# Nanobody replacements against a bacterial multidrug transporter

The site on this target, a bacterial protein annotated as a multidrug transporter, mixed acidic side chains with nonpolar groups and exposed backbone. A binder covering such a surface has to make up for the water it strips from polar groups while fitting closely against the nonpolar ones. All structures and outcomes here were computed, and none was tested experimentally.

Target sequence, possibly a single domain: MSEKTEKIVYISTNGGENPEKATLPFVLANAALAMDVEAVVALQGPAVTLAKGDCLKHVFAAGLPPLHELVESFLEQGGVLMVCVPCIKERQIDQADLIEGAVPMAAAKLTAEILSANATLVY

Starting nanobody: QVQLVESGGGLVQAGGSLRLSCAASGSNAIRQGAGWYRQAPGKQRELVAAIDSNDKIEYADSVKGRFTLSRDNAKNTVYLQMNSLKPEDTAVYYCNVGYRGRYWGQGTQVTVSS

Predicted structure:
């Protein structure tokens, strides 16, 4: 029916040190997916630590659902989780230790995502 | 909701070529992972080729060198170029897309006559 699918890019720059800011992009991204809007969450800077191993399971913000549940739902609905490769290299995080479904990216890929999106939000 | 549209199957003589396409709509699910499986009558479904979110591609030994998997993220489509087809390649080919292979296509018949 619709020939144009809208897309929102959520840029996350906070890891587990700021549970609320780490969680909010996924709250909104899940809402977008439920409305048939494409959602990309791009992890940059400290936020890339969220994608390492089991780190998601330890992030809780008062009044919000657990982060790991939101991320699982996001991925199951076809959301795209992008992880900054230079950022994980700087933090000595092995690409093999990233959660399943993580898509590697750097500045050029992120720029292309932003240019093709209807909106971009930074957290 | 992710929906998959498969195309490109059909009847071809041995030694011929076909190109399968699987277009996804509703999300960027192909970017999470994409591939093709096949099932011949009376046999179990088997992997043919798959590409993961890191662009790492895996092929079944029986198709290496003859089949080429590619993914076009801009068109949200995955392709399987099948060259040097053999009667043994006859099967229903299923597109499989998304996180942990969540989405399956309806299947497209490929028949290779000798």
């Amino acid at each position: 029916m619709s020939e144009k699918t809208e897309k929102i890019v959520y840029i996350s720059t906070n890891g587990g040190e700021n549970p609320e800011k780490a969680t909010l992009p996924f709250v909104l991204a899940n809402a977008a997916l439920a409305m048939d809007v494409e959602a990309v969450v791009a992890l940059q800077g400290p936020a890339v630590t969220l994608a390492k191993g089991d780190c998601l399971k330890h992030v809780f913000a008062a009044g919000l659902p657990p982060l790991h549940e939101l991320v699982e739902s996001f991925l199951e609905q076809g959301g795209v989780l992008m992880v900054c490769v230079p950022c994980i290299k700087e933090r000595q995080i092995d690409q093999a230790d990233l959660i399943e479904g993580a898509v590697p990216m750097a500045a050029a890929k992120l720029t292309a995502e932003i240019l093709s999106a209807n909106a971009t939000l930074v957290y | 909701q992710v929906q998959l549209v498969e195309s490109g199957g059909g009847l071809v003589q041995a030694g011929g070529s076909l190109r399968l396409s699987c277009a996804a709509s509703g999300s960027n699910a192909i970017r999470q992972g994409a591939g093709w499986y096949r099932q011949a009558p009376g046999k179990q479904r088997e992997l043919v080729a798959a590409i993961d979110s890191n662009d790492k591609i895996e092929y079944a030994d029986s198709v290496k060198g003859r089949f080429t998997l590619s993914r076009d993220n801009a068109k949200n489509t995955v392709y399987l170029q099948m060259n040097s087809l053999k009667p043994e390649d006859t099967a229903v080919y299923y597109c499989n897309v998304g996180y942990r292979g969540r989405y399956w296509g309806q299947g497209t018949q490929v028949t290779v006559s000798s």

Numbering ran sequentially along each chain, without an antibody scheme. Every replacement was in the nanobody, and each variant was built on and compared with the current lead, initially the starting design.

## Asn54Asp

Asn54 in CDR2 had no assignable contacts, because the starting design could not be placed reliably on the target. With aspartate, the predicted effect was negative. Placement stayed uncertain, though an added negative charge plausibly suited this acidic surface poorly.

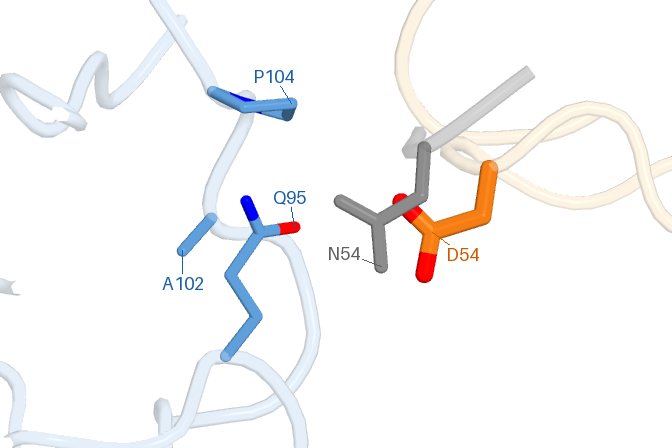
Asn54Asp near target Gln95, Ala102 and Pro104, with the old side chain gray, the new one orange and target residues blue. In every panel, a dashed line is a polar contact in that particular model; a bond that most other predictions lack is treated as absent in the text.

## Tyr99His in the starting design

Histidine replaced Tyr99 in CDR3, whose partners were likewise unknown. The modelled interaction got weaker, and no dependable pose emerged to explain why.

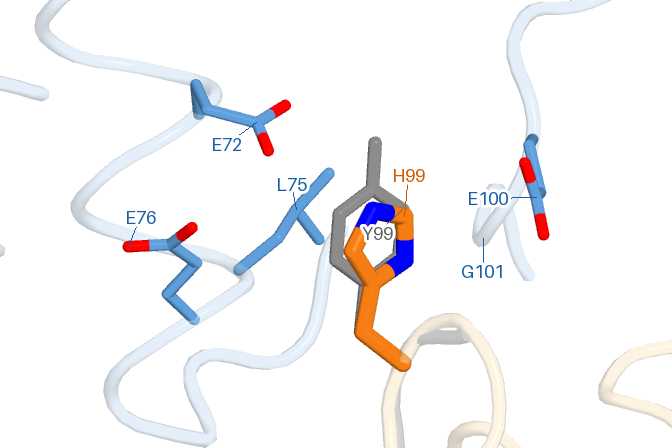
Tyr99His near target Glu72, Leu75, Glu76, Glu100 and Gly101.

## Asn28Ile

Asn28 in CDR1, also without defined contacts, became a nonpolar isoleucine. The predicted effect was negative. With neither complex well defined, the cause remained open.

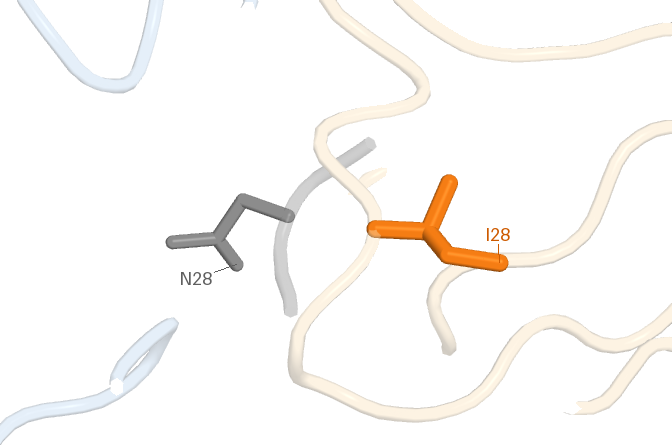
Asn28Ile, with the old binder laid onto the new pose and no target residue close enough to draw.

## Arg100Ile

This variant removed a positive charge from CDR3, where Arg100 had no established partners. The modelled interaction weakened. The pose was still unresolved, but attraction to the acidic target may have been reduced.

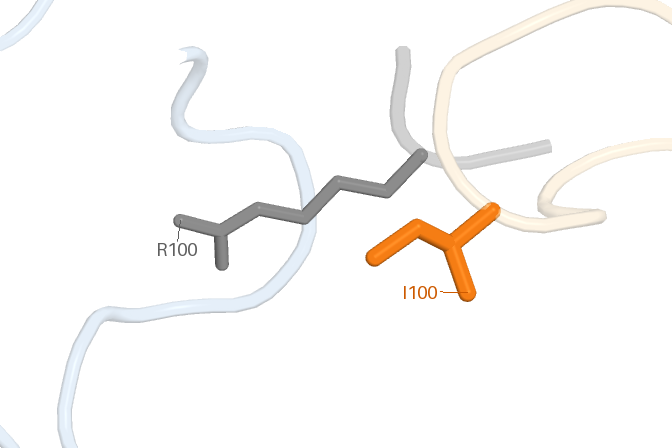
Arg100Ile, overlaying the old binder on the new pose, with no target residue near enough to show.

## Asn54Leu

Leucine took the place of Asn54, still without known contacts. The predicted effect was positive, and this variant became the current lead. A credible pose appeared, with Leu54 resting against target Gln95 and Pro104. The proline ring and the glutamine's methylene groups probably suited a hydrocarbon better than an amide or carboxylate.

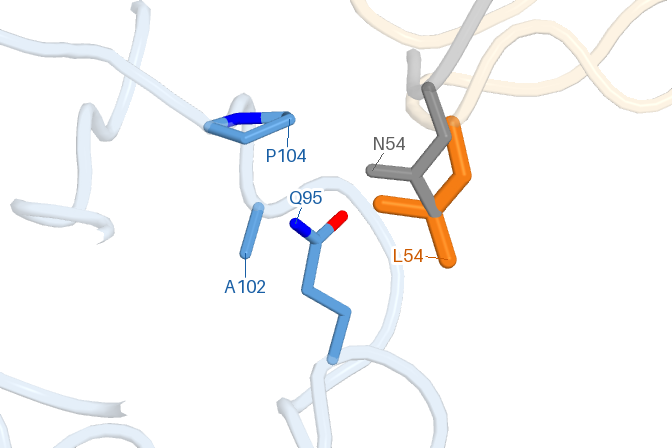
Asn54Leu beside target Gln95, Ala102 and Pro104.

## Tyr99His with Leu54

Histidine was tried again at Tyr99, which now hydrogen-bonded to target Glu72 and lay against Glu72, Leu75, Glu76 and Glu100. The modelled interaction got much weaker. The pose became unreliable, perhaps because the smaller, more polar ring offered too little nonpolar surface.

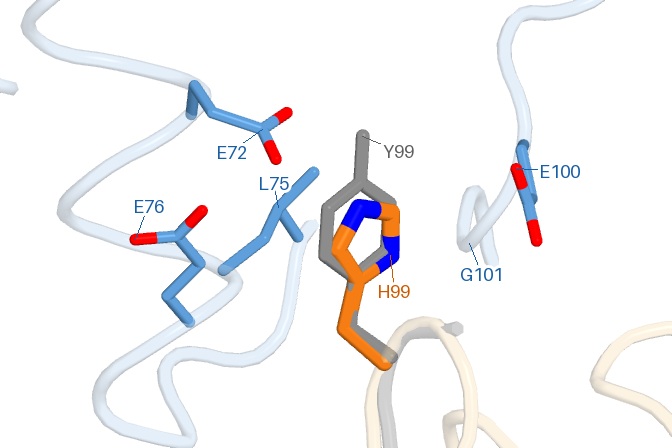
Tyr99His among target Glu72, Leu75, Glu76, Glu100 and Gly101.

## Tyr103Trp

Tyr103 in CDR3, which hydrogen-bonded to the backbone of target Glu76, became tryptophan. The modelled interaction strengthened, and the replacement was kept. Trp103 lay against target Gln77 and Gly78, where glycine's lack of a side chain probably let the broad indole approach closely. That apparently outweighed losing the hydrogen bond and the packing of binder Leu54 and Arg102 on target Gln95 and Glu76, respectively.

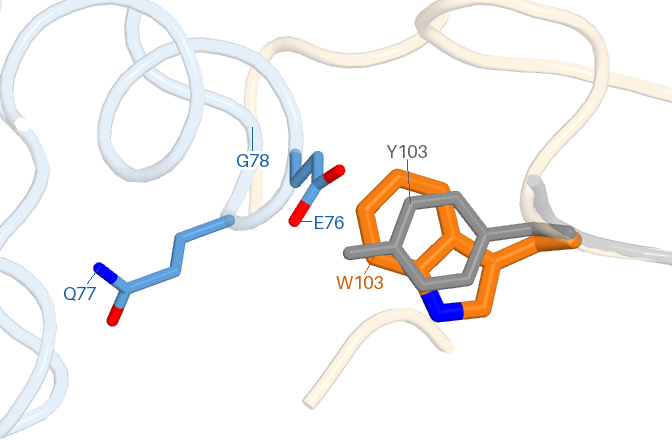
Tyr103Trp next to target Glu76, Gln77 and Gly78.

## Tyr99Ile

Isoleucine replaced Tyr99, which still had its hydrogen bond to target Glu72 and its packing on Glu72, Leu75, Glu76 and Glu100. The predicted effect was positive, so Ile99 joined the current lead. It touched target Glu100, and binder Arg102 regained contact with target Glu76. This shorter set of contacts did not explain the gain, although together with the histidine results it suggested that nonpolar character mattered more than a ring or hydrogen bond.

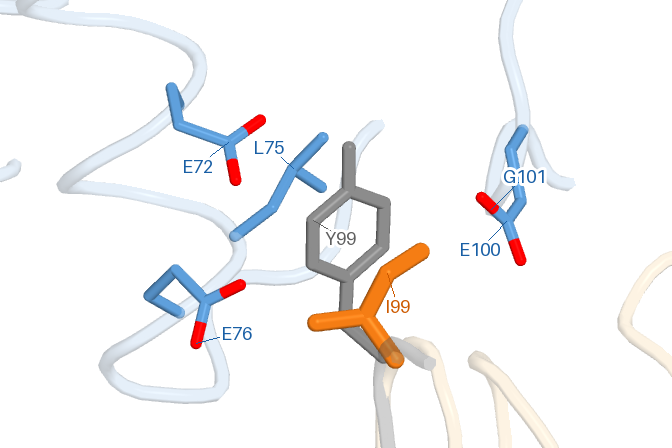
Tyr99Ile with target Glu72, Leu75, Glu76, Glu100 and Gly101.

## Asn28Arg

Asn28, hydrogen-bonded to target Glu38, was exchanged for arginine. The predicted effect was roughly neutral, and the current lead stayed. In a shifted pose, Arg28 formed a salt bridge with target Asp36, hydrogen-bonded to Thr5 and, backbone to backbone, to Gln77, and packed against Thr5, Leu33, Glu38 and Gly78. Binder Arg31 gained a salt bridge to target Glu38, but binder Gln1 and Ser53 lost contacts with target Asp36 and Gly101. Gains and losses apparently cancelled.

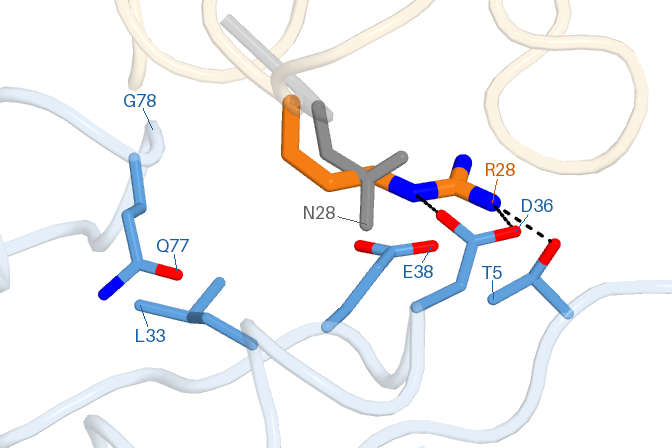
Asn28Arg with target Thr5, Leu33, Asp36, Glu38, Gln77 and Gly78, the old binder laid onto the new pose.

## Arg100Phe

Phenylalanine replaced Arg100, which formed salt bridges with target Glu72, Glu76 and Glu100. The predicted effect was strongly negative. No trustworthy pose remained, most likely because a neutral ring could not compensate the clustered carboxylates.

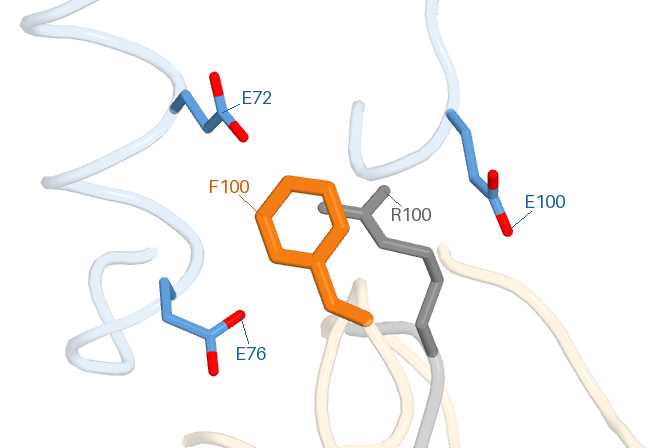
Arg100Phe at target Glu72, Glu76 and Glu100.

## Arg31Leu

Arg31 in CDR1 leaned on target Val80 and formed a salt bridge with Glu113. With leucine there, the modelled interaction was essentially unchanged, and the variant was not adopted. Leu31 kept the Val80 contact, while binder Asn28 lost its bond to target Glu38 and binder Arg102 its packing on target Glu76. A better nonpolar match may have offset these losses and the missing salt bridge.

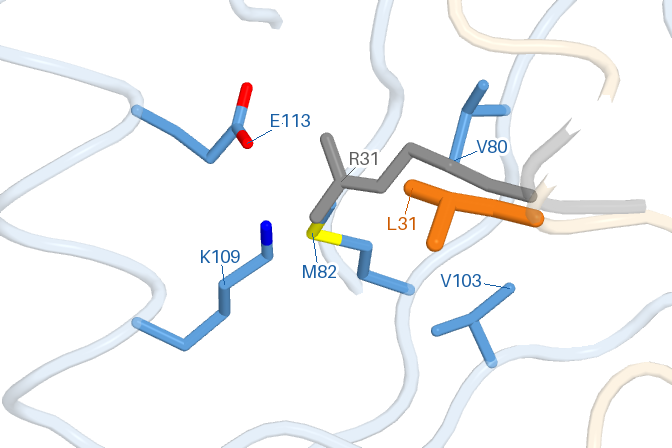
Arg31Leu near target Val80, Met82, Val103, Lys109 and Glu113.

## Leu54Asn

Leu54, then in contact with target Pro104, was returned to asparagine. The modelled interaction became far weaker. The pose was again uncertain, suggesting that the improved CDR3 still depended on this nonpolar contact in CDR2.

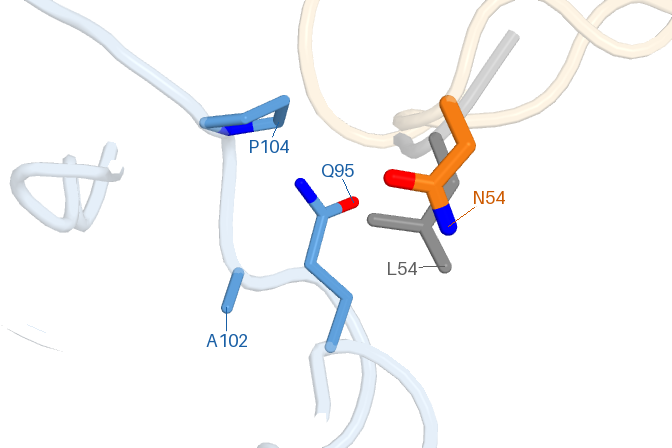
Leu54Asn beside target Gln95, Ala102 and Pro104.

## Asn28Arg/Arg31Leu

This variant replaced both Asn28, bonded to target Glu38, and Arg31, which contacted target Val80 and Glu113. The predicted effect was positive, and both replacements were carried forward. Arg28 formed salt bridges with target Glu38 and Glu113 despite the like charge of nearby Lys7, while Leu31 covered target Val80. Binder Arg102 lost its packing on target Glu76.

Neither replacement had helped alone. Removing Arg31 probably freed Glu113 for Arg28, leaving one cation to serve two carboxylates and a hydrocarbon to face the valine.

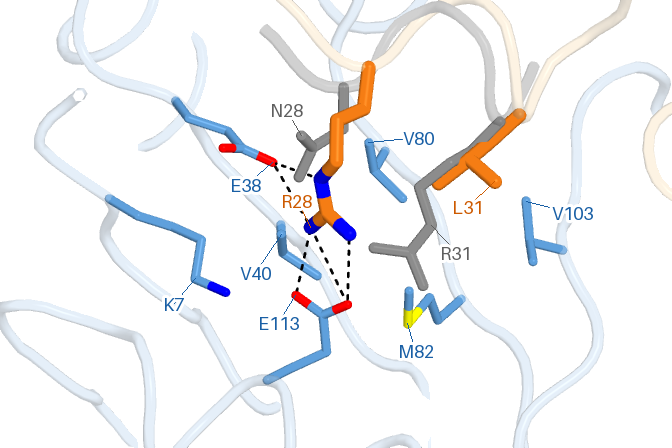
Asn28Arg/Arg31Leu with target Lys7, Glu38, Val40, Val80, Met82, Val103 and Glu113.

## Ser53Gly

Ser53 in CDR2 sat against target Gly101 and hydrogen-bonded to the backbone of Ala102. Glycine made the modelled interaction weaker. It only grazed target Ala102, Val103 and Pro104, so the lost hydrogen bond was a likely cause, perhaps along with added loop flexibility.

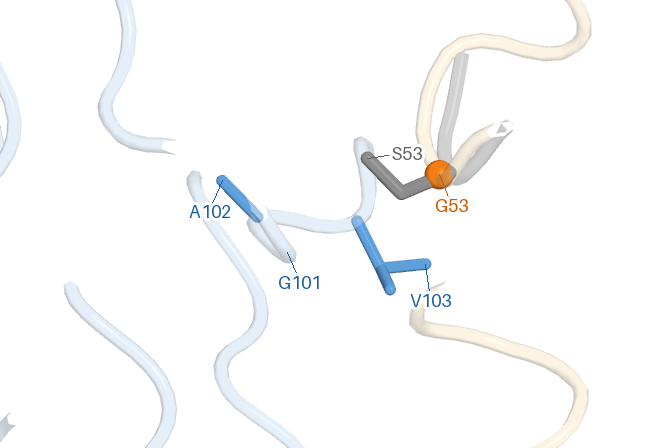
Ser53Gly near target Gly101, Ala102 and Val103.

## Leu54Ile

Leu54, touching both target Gln95 and Pro104 in this lead, was swapped for its isomer. The predicted effect was negligible, and leucine stayed. Ile54 made the same contacts, and binder Ser53 additionally touched target Val103. The patch seemed to need nonpolar bulk without distinguishing between these branching patterns.

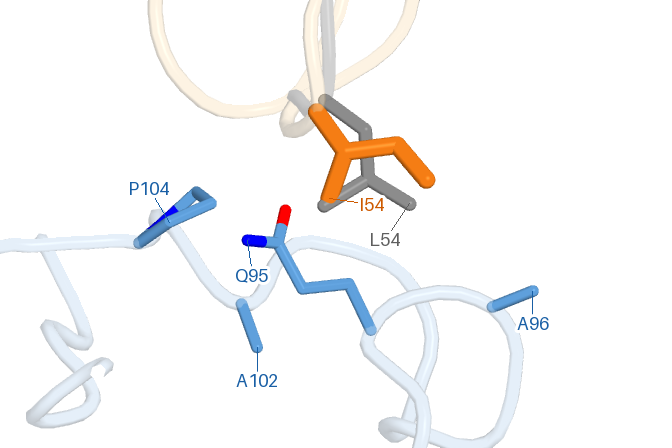
Leu54Ile with target Gln95, Ala96, Ala102 and Pro104.

## Ser53Asp

Aspartate replaced Ser53, the partner of target Gly101 and the Ala102 backbone. The predicted effect was sharply negative, and the complex could no longer be placed reliably. A carboxylate cannot donate a hydrogen bond as a hydroxyl can, and it may also have been repelled by target Glu100.

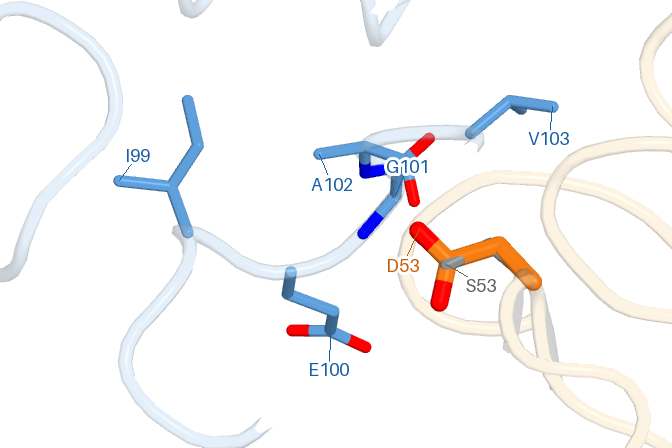
Ser53Asp laid onto the earlier design's pose, with target Ile99, Glu100, Gly101, Ala102 and Val103.

## Arg28Thr

Threonine replaced Arg28, which bridged target Glu38 and Glu113 close to Lys7. The modelled interaction weakened greatly. Thr28 merely brushed target Glu38 and Val80, although binder Ser53 gained contact with target Val103. With Arg31 already gone, both glutamates were presumably left without a countercharge.

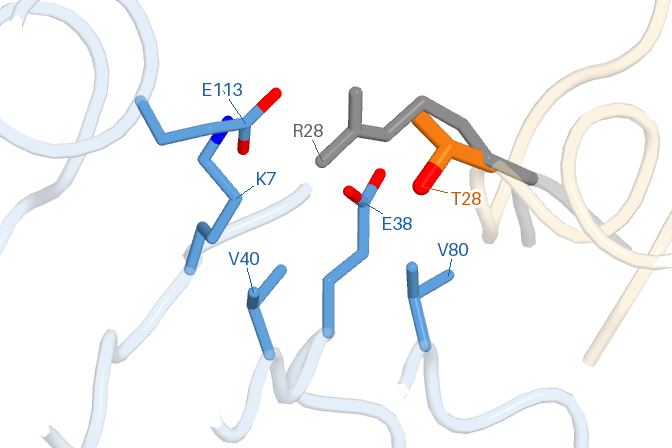
Arg28Thr near target Lys7, Glu38, Val40, Val80 and Glu113.

## Arg100Tyr

Arg100, still paired with target Glu72, Glu76 and Glu100, became tyrosine. The predicted effect was heavily negative. Tyr100 packed against target Leu75 and Glu76, while binder Ile99 traded target Glu76 for Gly101 and binder Ser53 touched target Val103. As with phenylalanine, ring packing apparently could not substitute for charge pairing.

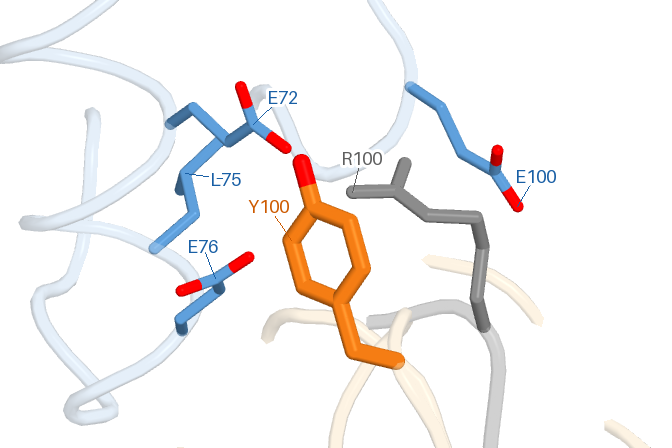
Arg100Tyr with target Glu72, Leu75, Glu76 and Glu100.

## Asn28Arg/Arg31Leu/Asn54Leu/Tyr99Ile/Tyr103Trp

The best design overall carried these replacements. Its modelled interaction was far stronger than that of the starting nanobody, and its interface was predicted with confidence.

Final nanobody: QVQLVESGGGLVQAGGSLRLSCAASGSRAILQGAGWYRQAPGKQRELVAAIDSLDKIEYADSVKGRFTLSRDNAKNTVYLQMNSLKPEDTAVYYCNVGIRGRWWGQGTQVTVSS

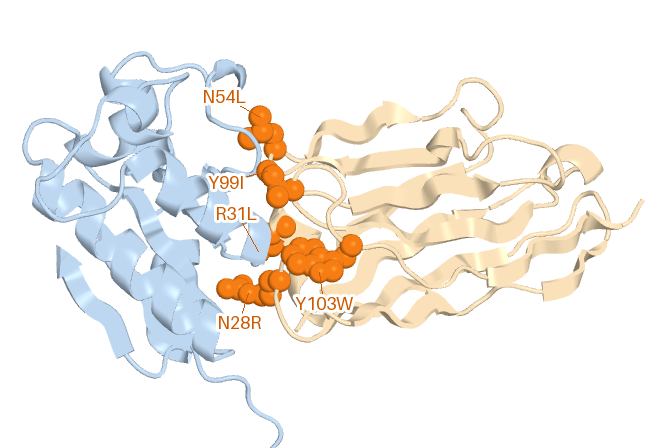
The final complex, with the target pale blue, the binder pale orange and side chains that differ from the start as orange spheres.

## What the predictions favored

The predictions favored an arginine at each of two acidic patches: binder Arg100 against target Glu72, Glu76 and Glu100, and binder Arg28 against target Glu38 and Glu113. The latter helped only alongside Leu31, which covered target Val80.

Nonpolar side chains were favored elsewhere: leucine or isoleucine at binder position 54 against target Gln95 and Pro104, Ile99 against target Leu75, Glu76 and Glu100, and Trp103 over target Gln77 and Gly78. Position 53 preferred serine, which reached the target's Ala102 backbone. Binder Gln1, Gln32 and Arg102 added hydrogen bonds, the last two to target backbone around Leu75 to Gly79, but were never varied.

The choices to avoid, by these predictions, were aspartate at binder position 53 or 54, glycine at 53, asparagine at 54, histidine at 99, and neutral replacements for Arg28 or Arg100.